# Reading a Minibinder Interface on an ASCH Domain, One Substitution at a Time

The surface that the binder covers is a place where helices, strands and loops of the target meet. It offers nonpolar patches, small polar groups and several positive charges. The target is an ASCH domain-containing protein from Azospirillum, and the binder is a 68-residue minibinder with three helices.

Target sequence: MLDRKPLFVPLATSPYRWFESGTKTWELRRVGGQFQPKHLPAGRAATLSRGYSTPDRMRATVGRHVVGDHILDVLQAAGWKSVIPNATGPEEAIHLARQILGDKPGPFIGIEFKVSTCRGSADDLSA

Starting binder sequence: SVSPEERELALELYPRVDAEAEGAPSPERQAELLRVLNIGHEFFGAEPETLEGLAREFREAAEEILAQ

Co-folded model of the target and the binder:
């Protein structure tokens, strides 16, 4: 159980920064590979990585996930702002998500990642 | 088709597209660049039997968008 290898989650720099700031808590992908429900039990450790070649990583745990045939179904369930926080509203979020995921069919998956505050919560132990 | 070379080239292209997306002048342009990066995410995580097609798709998309 606790010995399962952390899920590796590669992210572009902007989405990585949004998770880092806490404004993004859900990731949207096409179902496939490591992003399939069988790989996403709640509580599984995850590593959020800024790309593949940088040292920038954050620890997280998998929360909930939602599968849908359409991007809008997943955005409604996750909350569009938690997925694309720089969108000005739900319609822009849907538009941008469709642009990002392209024309290939679903199904699509939204995955909640609970990012760890790895330095402890008490204002950093020495600051 | 040279799988190791294609993987190495894809890993060189990914950070270049990512830098462009970080500096994109509009949300629409950023979304176009993020689309290419998403193809990369699917390539690097793909099952072995689909790897070569996705690698070529990513490389072609990355080269095209960087030329714009």
């Amino acid at each position: 159980m606790l010995d399962r290898k952390p899920l590796f989650v590669p992210l572009a720099t902007s989405p990585y920064r949004w998770f880092e700031s806490g404004t993004k808590t859900w990731e949207l992908r096409r179902v496939g590979g490591q992003f399939q429900p069988k790989h996403l039990p709640a509580g599984r450790a995850a590593t959020l990585s800024r790309g593949y070649s940088t040292p920038d990583r954050m620890r997280a745990t998998v929360g909930r996930h939602v599968v849908g045939d359409h991007i809008l179904d997943v955005l409604q369930a996750a909350g569009w702002k938690s997925v694309i926080p720089n969108a000005t509203g739900p319609e822009e979020a849907i538009h941008l998500a469709r642009q990002i995921l392209g024309d290939k069919p679903g199904p699509f998956i939204g995955i909640e990642f609970k990012v760890s505050t790895c330095r402890g919560s008490a204002d950093d132990l020495s600051a | 088709s040279v799988s190791p070379e294609e993987r190495e080239l894809a890993l060189e292209l990914y950070p270049r597209v990512d830098a462009e997306a970080e500096g994109a002048p509009s949300p629409e342009r950023q979304a176009e660049l993020l689309r290419v990066l998403n193809i990369g995410h699917e390539f690097f995580g793909a099952e072995p039997e689909t790897l070569e097609g996705l690698a070529r798709e990513f490389r072609e998309a990355a080269e095209e968008i960087l030329a714009q």

On the target, Pro10, Leu11 and Arg30 lie in strands, Ala12, Gly51, Tyr52 and Lys104 in loops, and Thr13, Ser14, His95, Leu96, Gln99 and Ile100 in helices. The binder reaches them mostly with its first two helices, while helix 3 contributes at the edge.

Both the structures and the effect of each sequence change are computed, inferred from how a structure prediction model rates the interface; nothing here is measured. Each mutant is compared with the baseline, meaning the best design so far.

## Ala31Leu, His41Trp and Phe44Met

What happens when three helix 2 residues of the binder change together: Ala31Leu, His41Trp and Phe44Met?

Prediction: the mutant is strongly damaging, so the starting design remains the baseline. Ala31 rests against target Gln99, and Leu31 spreads to Leu96 and Ile100 as well. His41 touches Pro10, Leu11 and Tyr52; Trp41 keeps the first two but exchanges Tyr52 for Ala12 and Arg29. Met44 still meets Tyr52, as Phe44 does. Elsewhere, binder Asp18 loses Ala12 and Thr13. The added bulk may disturb the fit, but the three substitutions cannot be separated.

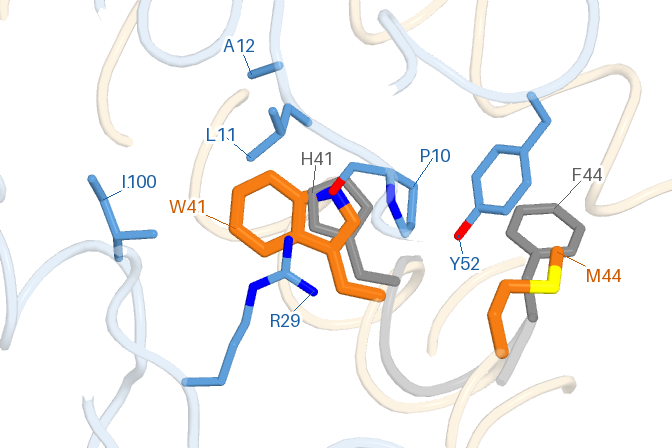
Binder substitutions His41Trp and Phe44Met, with the old side chains in gray, the new ones in orange and target residues including Leu11, Arg29 and Tyr52 in blue. Each close-up shows one of several predicted models, with close polar atoms joined by dashes; the text counts only contacts that most of the models share.

## Pro15Glu

Binder Pro15 sits in helix 1. Does Pro15Glu help or hurt?

Prediction: this substitution is advantageous, and the mutant becomes the new baseline. Pro15 has no steady partner on the target, whereas Glu15 hydrogen-bonds to target Ser53. The likely reason is polarity: glutamate can pair with a serine, and the proline side chain cannot. Binder Leu34 also gains contact with the target's own Pro15.

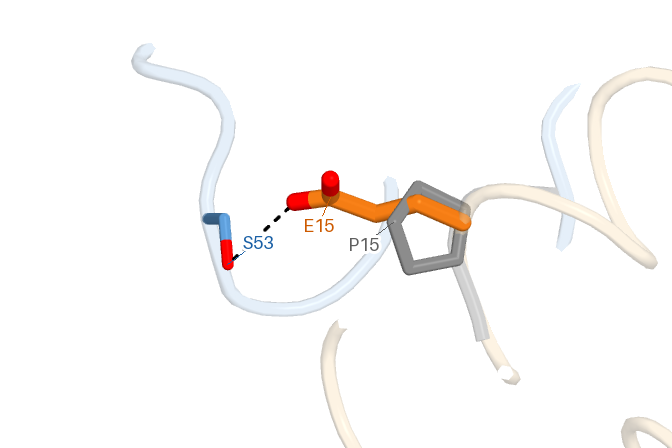
Binder substitution Pro15Glu beside target Ser53.

## Leu11Gln

Can a polar side chain replace a nonpolar one in helix 1, as in Leu11Gln?

Prediction: the mutant is expected to bind worse, and the baseline stays. Leu11 lies against target Tyr52. Gln11 loses that contact and only grazes Ser53, while binder Ala31 picks up Ile100. Glutamine is probably a poorer match than leucine for the tyrosine's largely nonpolar ring.

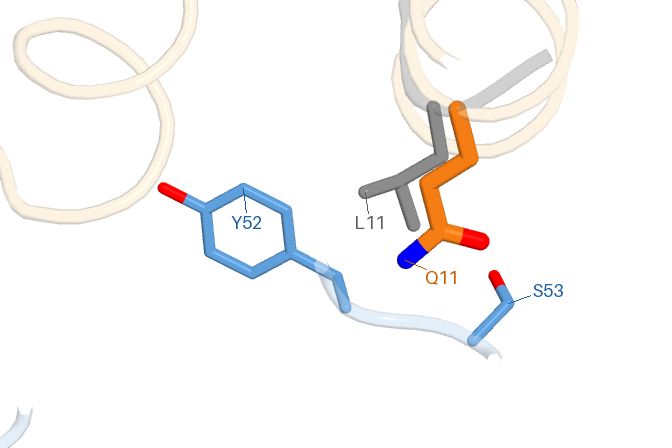
Binder substitution Leu11Gln near target Tyr52 and Ser53.

## Asp18Lys and Glu42Lys

Suppose two acids become bases, Asp18Lys in helix 1 and Glu42Lys in helix 2. How does the interface respond?

Prediction: the pair is computed to be highly unfavorable, and neither substitution is kept. In the baseline, Asp18 touches target Ala12 and Thr13 and hydrogen-bonds to both the backbone and the side chain of Thr13. Glu42 forms a salt bridge with target Arg30. The model cannot place the mutant reliably, so there are no new contacts to read. Charge offers a plausible reason, since Lys42 would bring a positive group toward a positive arginine, but the separate effects remain unknown.

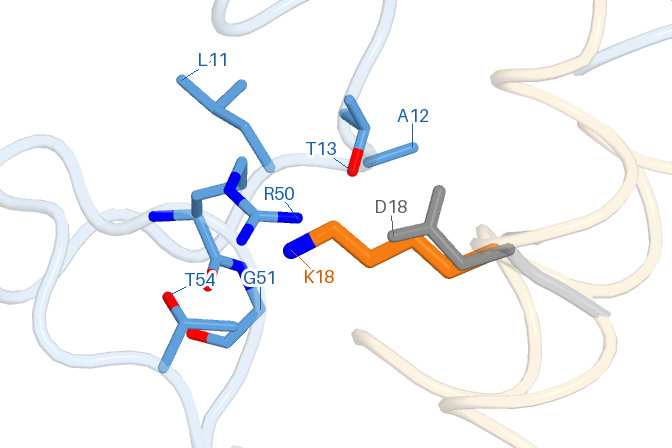
Binder substitution Asp18Lys laid onto the earlier design's pose, near target residues including Ala12, Thr13 and Arg50.

## Glu22Asp and Phe44Tyr

What if the changes are gentler, with Glu22Asp in helix 1 and Phe44Tyr in helix 2?

Prediction: both substitutions together are tolerated, with no real change, and the baseline is retained. Asp22 keeps Glu22's contact with target Thr13 and its salt bridge with Arg17, and adds a hydrogen bond to Ser14. Tyr44 keeps Tyr52 and also reaches Phe8. The backbone of binder Gly40 gains a hydrogen bond to Tyr52. Preserving the acid and the aromatic ring may explain the tolerance; the extra contacts bring no predicted gain.

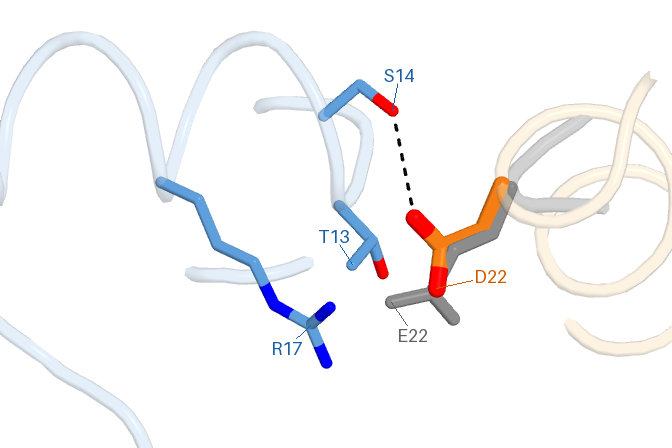
Binder substitution Glu22Asp near target Thr13, Ser14 and Arg17.

## Tyr14Val

Binder Tyr14 is in helix 1, facing the target's loop. Is Tyr14Val acceptable?

Prediction: it is harmful, and the baseline does not change. Tyr14 touches target Gly51 and Tyr52; the smaller Val14 keeps only Tyr52. Binder Ala31 gains Leu96 and Ile100, and Leu37 gains Ala12, but Arg35 loses Gly102 and His41 loses Leu11. Glu42 also loses its salt bridge with target Arg30, and that lost charge pairing may be part of the cost.

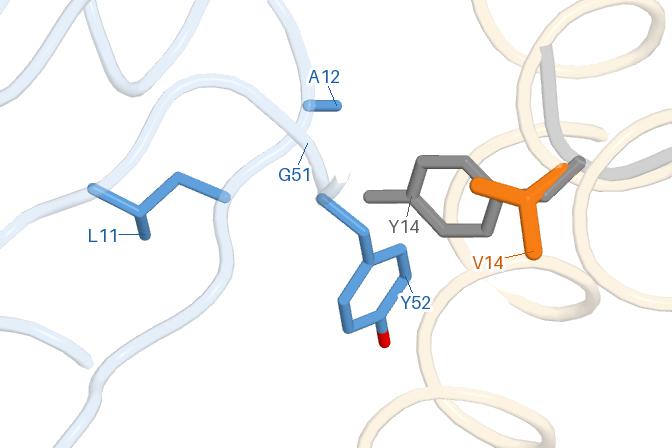
Binder substitution Tyr14Val near target Leu11, Ala12, Gly51 and Tyr52.

## Ala31Leu and Asn38Phe

Helix 2 now takes on two larger side chains, Ala31Leu and Asn38Phe. Is there room for them?

Prediction: the mutant is computed to be very unfavorable and is not carried forward. Ala31 rests against target Gln99, and Asn38 comes only lightly near Arg29, Ile100 and Leu101. With both substitutions, the model finds no pose it trusts, so the new contacts are unknown. Crowding is a reasonable inference, although this pair does not show which residue matters more.

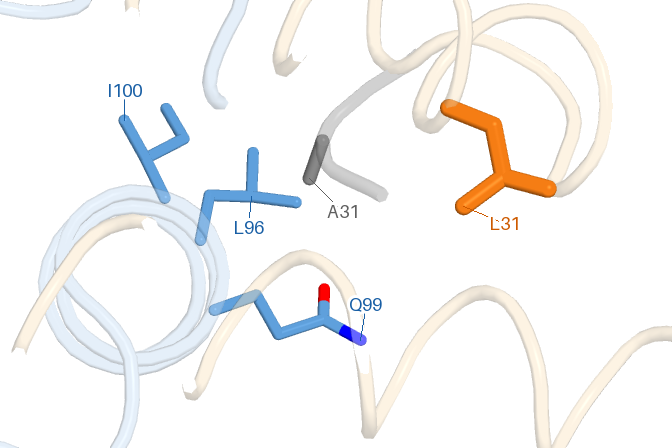
Binder substitution Ala31Leu laid onto the earlier design's pose, near target Leu96, Gln99 and Ile100.

## Tyr14Gln

Position 14 returns, this time with a polar replacement. What does Tyr14Gln do?

Prediction: it is harmless, leaving the mutant level with the baseline, which stays. Gln14 loses target Gly51 but keeps Tyr52, just as Val14 does, and binder Leu34 gives up target Pro15. The direct contacts therefore do not explain why glutamine fares better than valine. One difference is that the Glu42 salt bridge is not among the losses here.

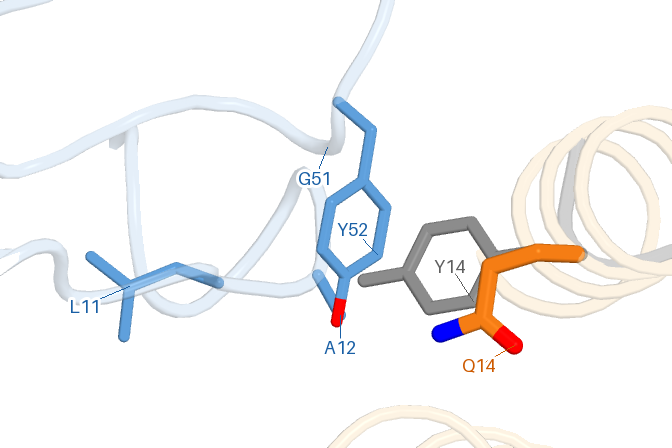
Binder substitution Tyr14Gln near target Leu11, Ala12, Gly51 and Tyr52.

## Ala21Thr and Glu42Ile

Consider Ala21Thr in helix 1 alongside Glu42Ile in helix 2. Do they improve the fit?

Prediction: the mutant is expected to bind worse, so the baseline holds. Ala21 merely brushes target Ser14, and Thr21 brushes Thr13 and Ser14. Glu42 has its salt bridge with Arg30, whereas Ile42 has no steady partner. Binder Arg35 also loses Gly102, and Glu57 loses its salt bridge with Lys104. An uncharged isoleucine cannot replace the acid's pairing, which probably contributes.

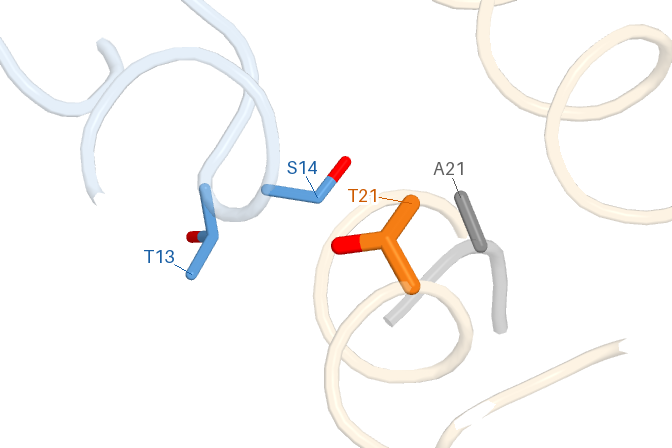
Binder substitution Ala21Thr near target Thr13 and Ser14.

## Phe44Met and Glu57Trp

Could Phe44Met in helix 2 and Glu57Trp in helix 3 work as a pair?

Prediction: together they are damaging, and the baseline is unchanged. Met44 preserves Phe44's contact with target Tyr52. Glu57 forms a salt bridge with Lys104, but Trp57 only skims that residue. Binder Asn38 gains a hydrogen bond to the backbone of Ile100. Losing a negative charge beside a lysine is a likely part of the cost, though the pair does not isolate it.

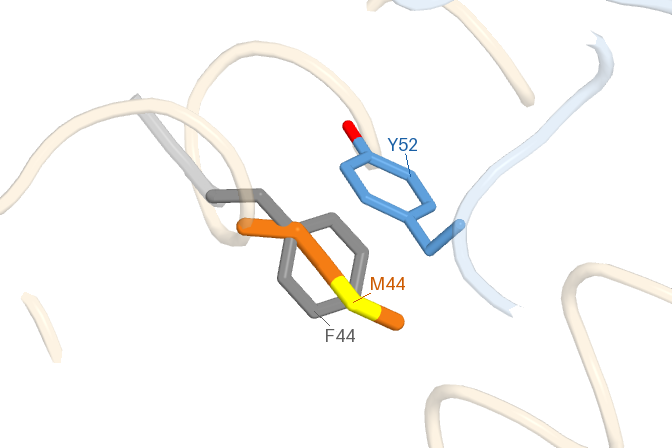
Binder substitution Phe44Met beside target Tyr52.

## Gly40Tyr and Phe58His

What follows from Gly40Tyr in helix 2 and Phe58His in helix 3?

Prediction: the combination is unfavorable and is set aside. Gly40 lies lightly near target Tyr52; in the mutant, the backbone of Tyr40, not its side chain, hydrogen-bonds to Tyr52. Neither Phe58 nor His58 has a steady target contact. Binder Ala31 gains Leu96, but Glu15 loses its hydrogen bond to Ser53, which may account for some of the decline.

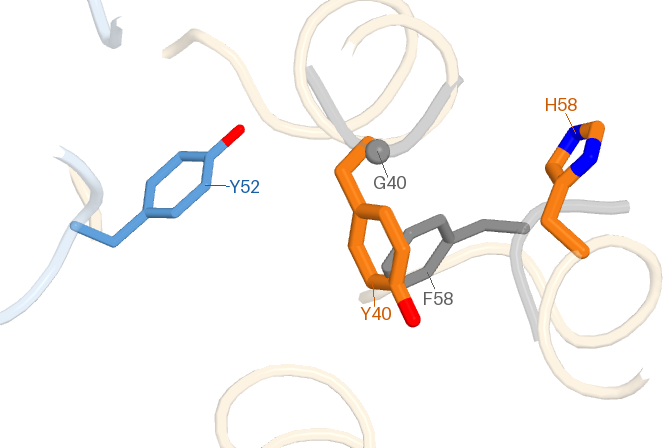
Binder substitutions Gly40Tyr and Phe58His, with target Tyr52.

## Glu6Met and Gly45Asn

Now take Glu6Met in helix 1 and Gly45Asn at the end of helix 2. Where does this mutant land?

Prediction: it is helpful, and both substitutions enter the new baseline. Neither Glu6 nor Met6 meets the target steadily. Gly45 lightly approaches target Gly33 and Gln34, and Asn45 extends this to Gly32. Binder Arg35 loses Gly102. These small shifts hardly explain the gain; asparagine's polar side chain may suit the loop, but the credit cannot be assigned.

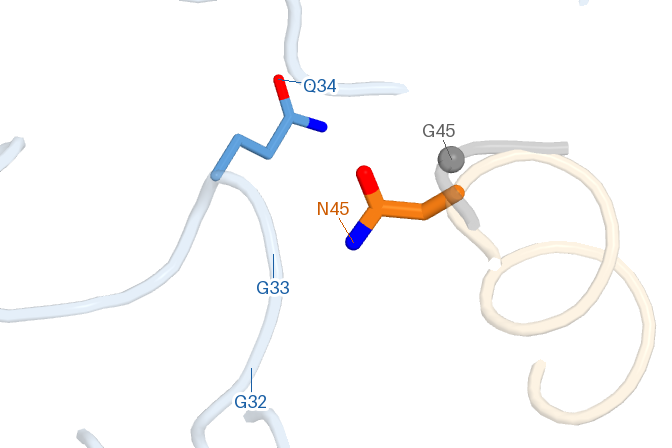
Binder substitution Gly45Asn near target Gly32, Gly33 and Gln34.

## Tyr14Val and Leu34Trp

Does Tyr14Val in helix 1 behave differently when joined by Leu34Trp in helix 2?

Prediction: the pair is severely damaging, and the baseline remains. Here Tyr14 hydrogen-bonds to the backbone of target Ala12 and touches Gly51 and Tyr52, while Leu34 lies against Pro15 and Ile100. The model has no dependable placement for the mutant, so its contacts cannot be compared. Tryptophan may simply be too large for leucine's place, but valine's share is not separated.

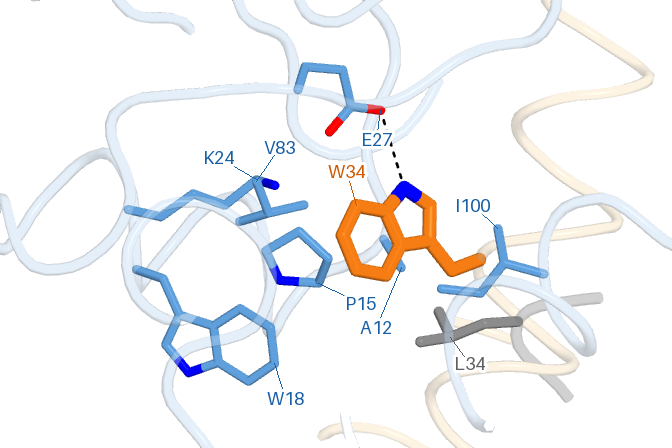
Binder substitution Leu34Trp near target residues including Pro15, Trp18 and Ile100.

## Asp18Ser and Leu34Tyr

What if position 34 takes a tyrosine instead, with Asp18Ser in helix 1 and Leu34Tyr in helix 2?

Prediction: the mutant is tolerated, about equal to the baseline, which is kept. Asp18 loses its hydrogen bonds, and Ser18 only grazes target Thr13. Tyr34 loses Pro15 but retains Ile100, adds Ala12, and hydrogen-bonds to the side chain and backbone of Ser14. Binder Glu22 gains a hydrogen bond to Thr13 and a salt bridge with Arg50, while Gln30 loses Ser14. The new polar contacts may offset the lost ones.

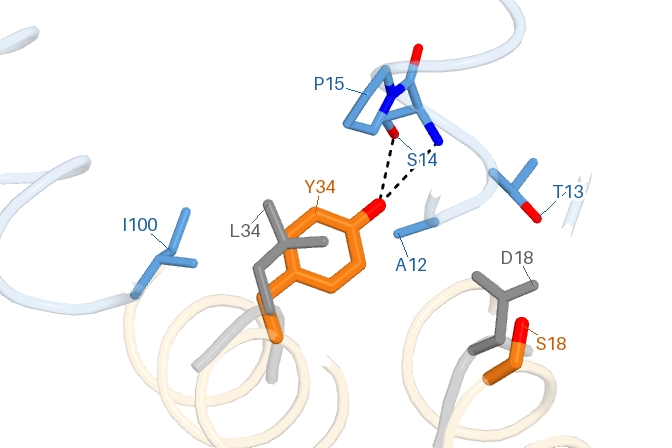
Binder substitutions Leu34Tyr and Asp18Ser near target residues including Thr13, Ser14 and Ile100.

## Pro25Gln, Glu28Asp and Gln30Leu

Three substitutions arrive together: Pro25Gln in the loop before helix 2, then Glu28Asp and Gln30Leu within it. Is the mix useful?

Prediction: the mutant is expected to bind better, and all three substitutions join the baseline. Position 25 has no steady target contact before or after. Glu28 lies lightly near target His95 and Leu96, whereas Asp28 hydrogen-bonds to His95. Gln30 gives up its hydrogen bond to Ser14, and Leu30 rests against Ser14 and Trp18. A nonpolar leucine plausibly suits the tryptophan, but the gain belongs to the group.

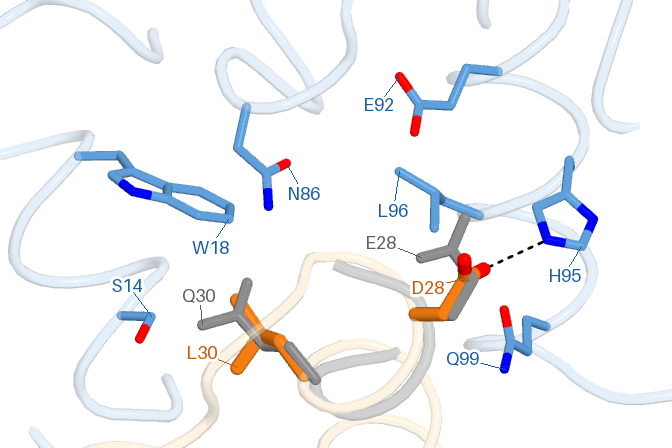
Binder substitutions Gln30Leu and Glu28Asp near target residues including Ser14, Trp18 and His95.

## Leu9Glu, Leu11Arg and Glu15Gln

Finally for helix 1, how do Leu9Glu, Leu11Arg and Glu15Gln fare together?

Prediction: they are harmful as a set, and the baseline stands. Position 9 has no steady target contact either way. Arg11 still touches target Tyr52, as Leu11 does. Glu15 hydrogen-bonds to Ser53, but Gln15 only grazes it. Binder Asn45 also loses its hydrogen bonds to the backbone of Gly32 and Gln34, along with its contact with Gly33. Those lost polar contacts may explain the result, without showing which substitution is responsible.

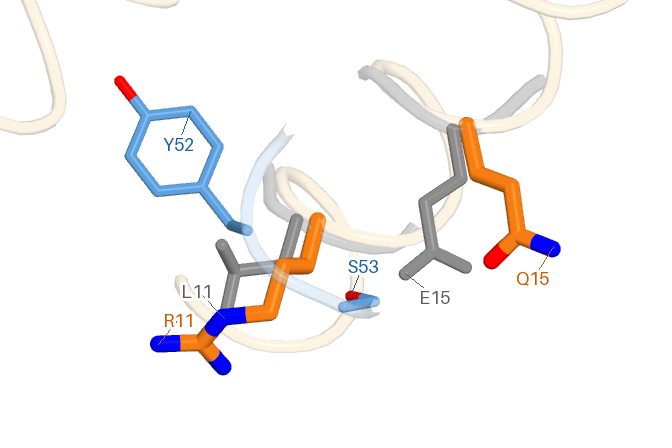
Binder substitutions Leu11Arg and Glu15Gln near target Tyr52 and Ser53.

## The overall best design

The best design carries Glu6Met, Pro15Glu, Pro25Gln, Glu28Asp, Gln30Leu and Gly45Asn. It is predicted to bind far better than the starting design, with a confidently modelled interface.

Final binder sequence: SVSPEMRELALELYERVDAEAEGAQSPDRLAELLRVLNIGHEFFNAEPETLEGLAREFREAAEEILAQ

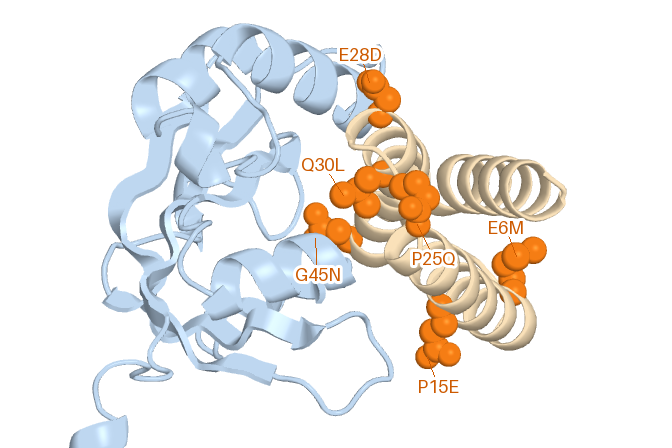
The whole final complex, with the target in pale blue, the binder in pale orange and the side chains that differ from the start as orange spheres.

## What this target wants from a binder

Around target Tyr52, the predictions favor a nonpolar residue at binder position 11 and an aromatic one at 44. Leu11Gln is damaging alone; Phe44Tyr is tolerated in company, while Phe44Met appears only in losing mutants. Position 14 accepts tyrosine or glutamine, but not valine.

Acids suit the positive patches: Glu42 faces Arg30, and Glu57 faces Lys104. Every mutant that replaces either one does worse, though always with another substitution present. At position 18, aspartate makes good contacts, yet serine is tolerated alongside Leu34Tyr, so the acid is not clearly essential.

Polar side chains have a place too. Glu15, beside Ser53, has the clearest support because Pro15Glu is tested alone. Asp28 near His95 and Asn45 by the Gly32–Phe35 loop belong to favorable combinations, as does nonpolar Leu30 against Trp18.

Size calls for restraint along helix 2. Small Ala31 is the safer choice, since leucine there appears in two strongly damaging mutants. Position 34 accepts leucine and, in company, tyrosine, while tryptophan appears only in a failed pair. What to avoid, then, is extra bulk at 31, lost acids at 42 and 57, and the assumption that more contacts always mean a better predicted binder.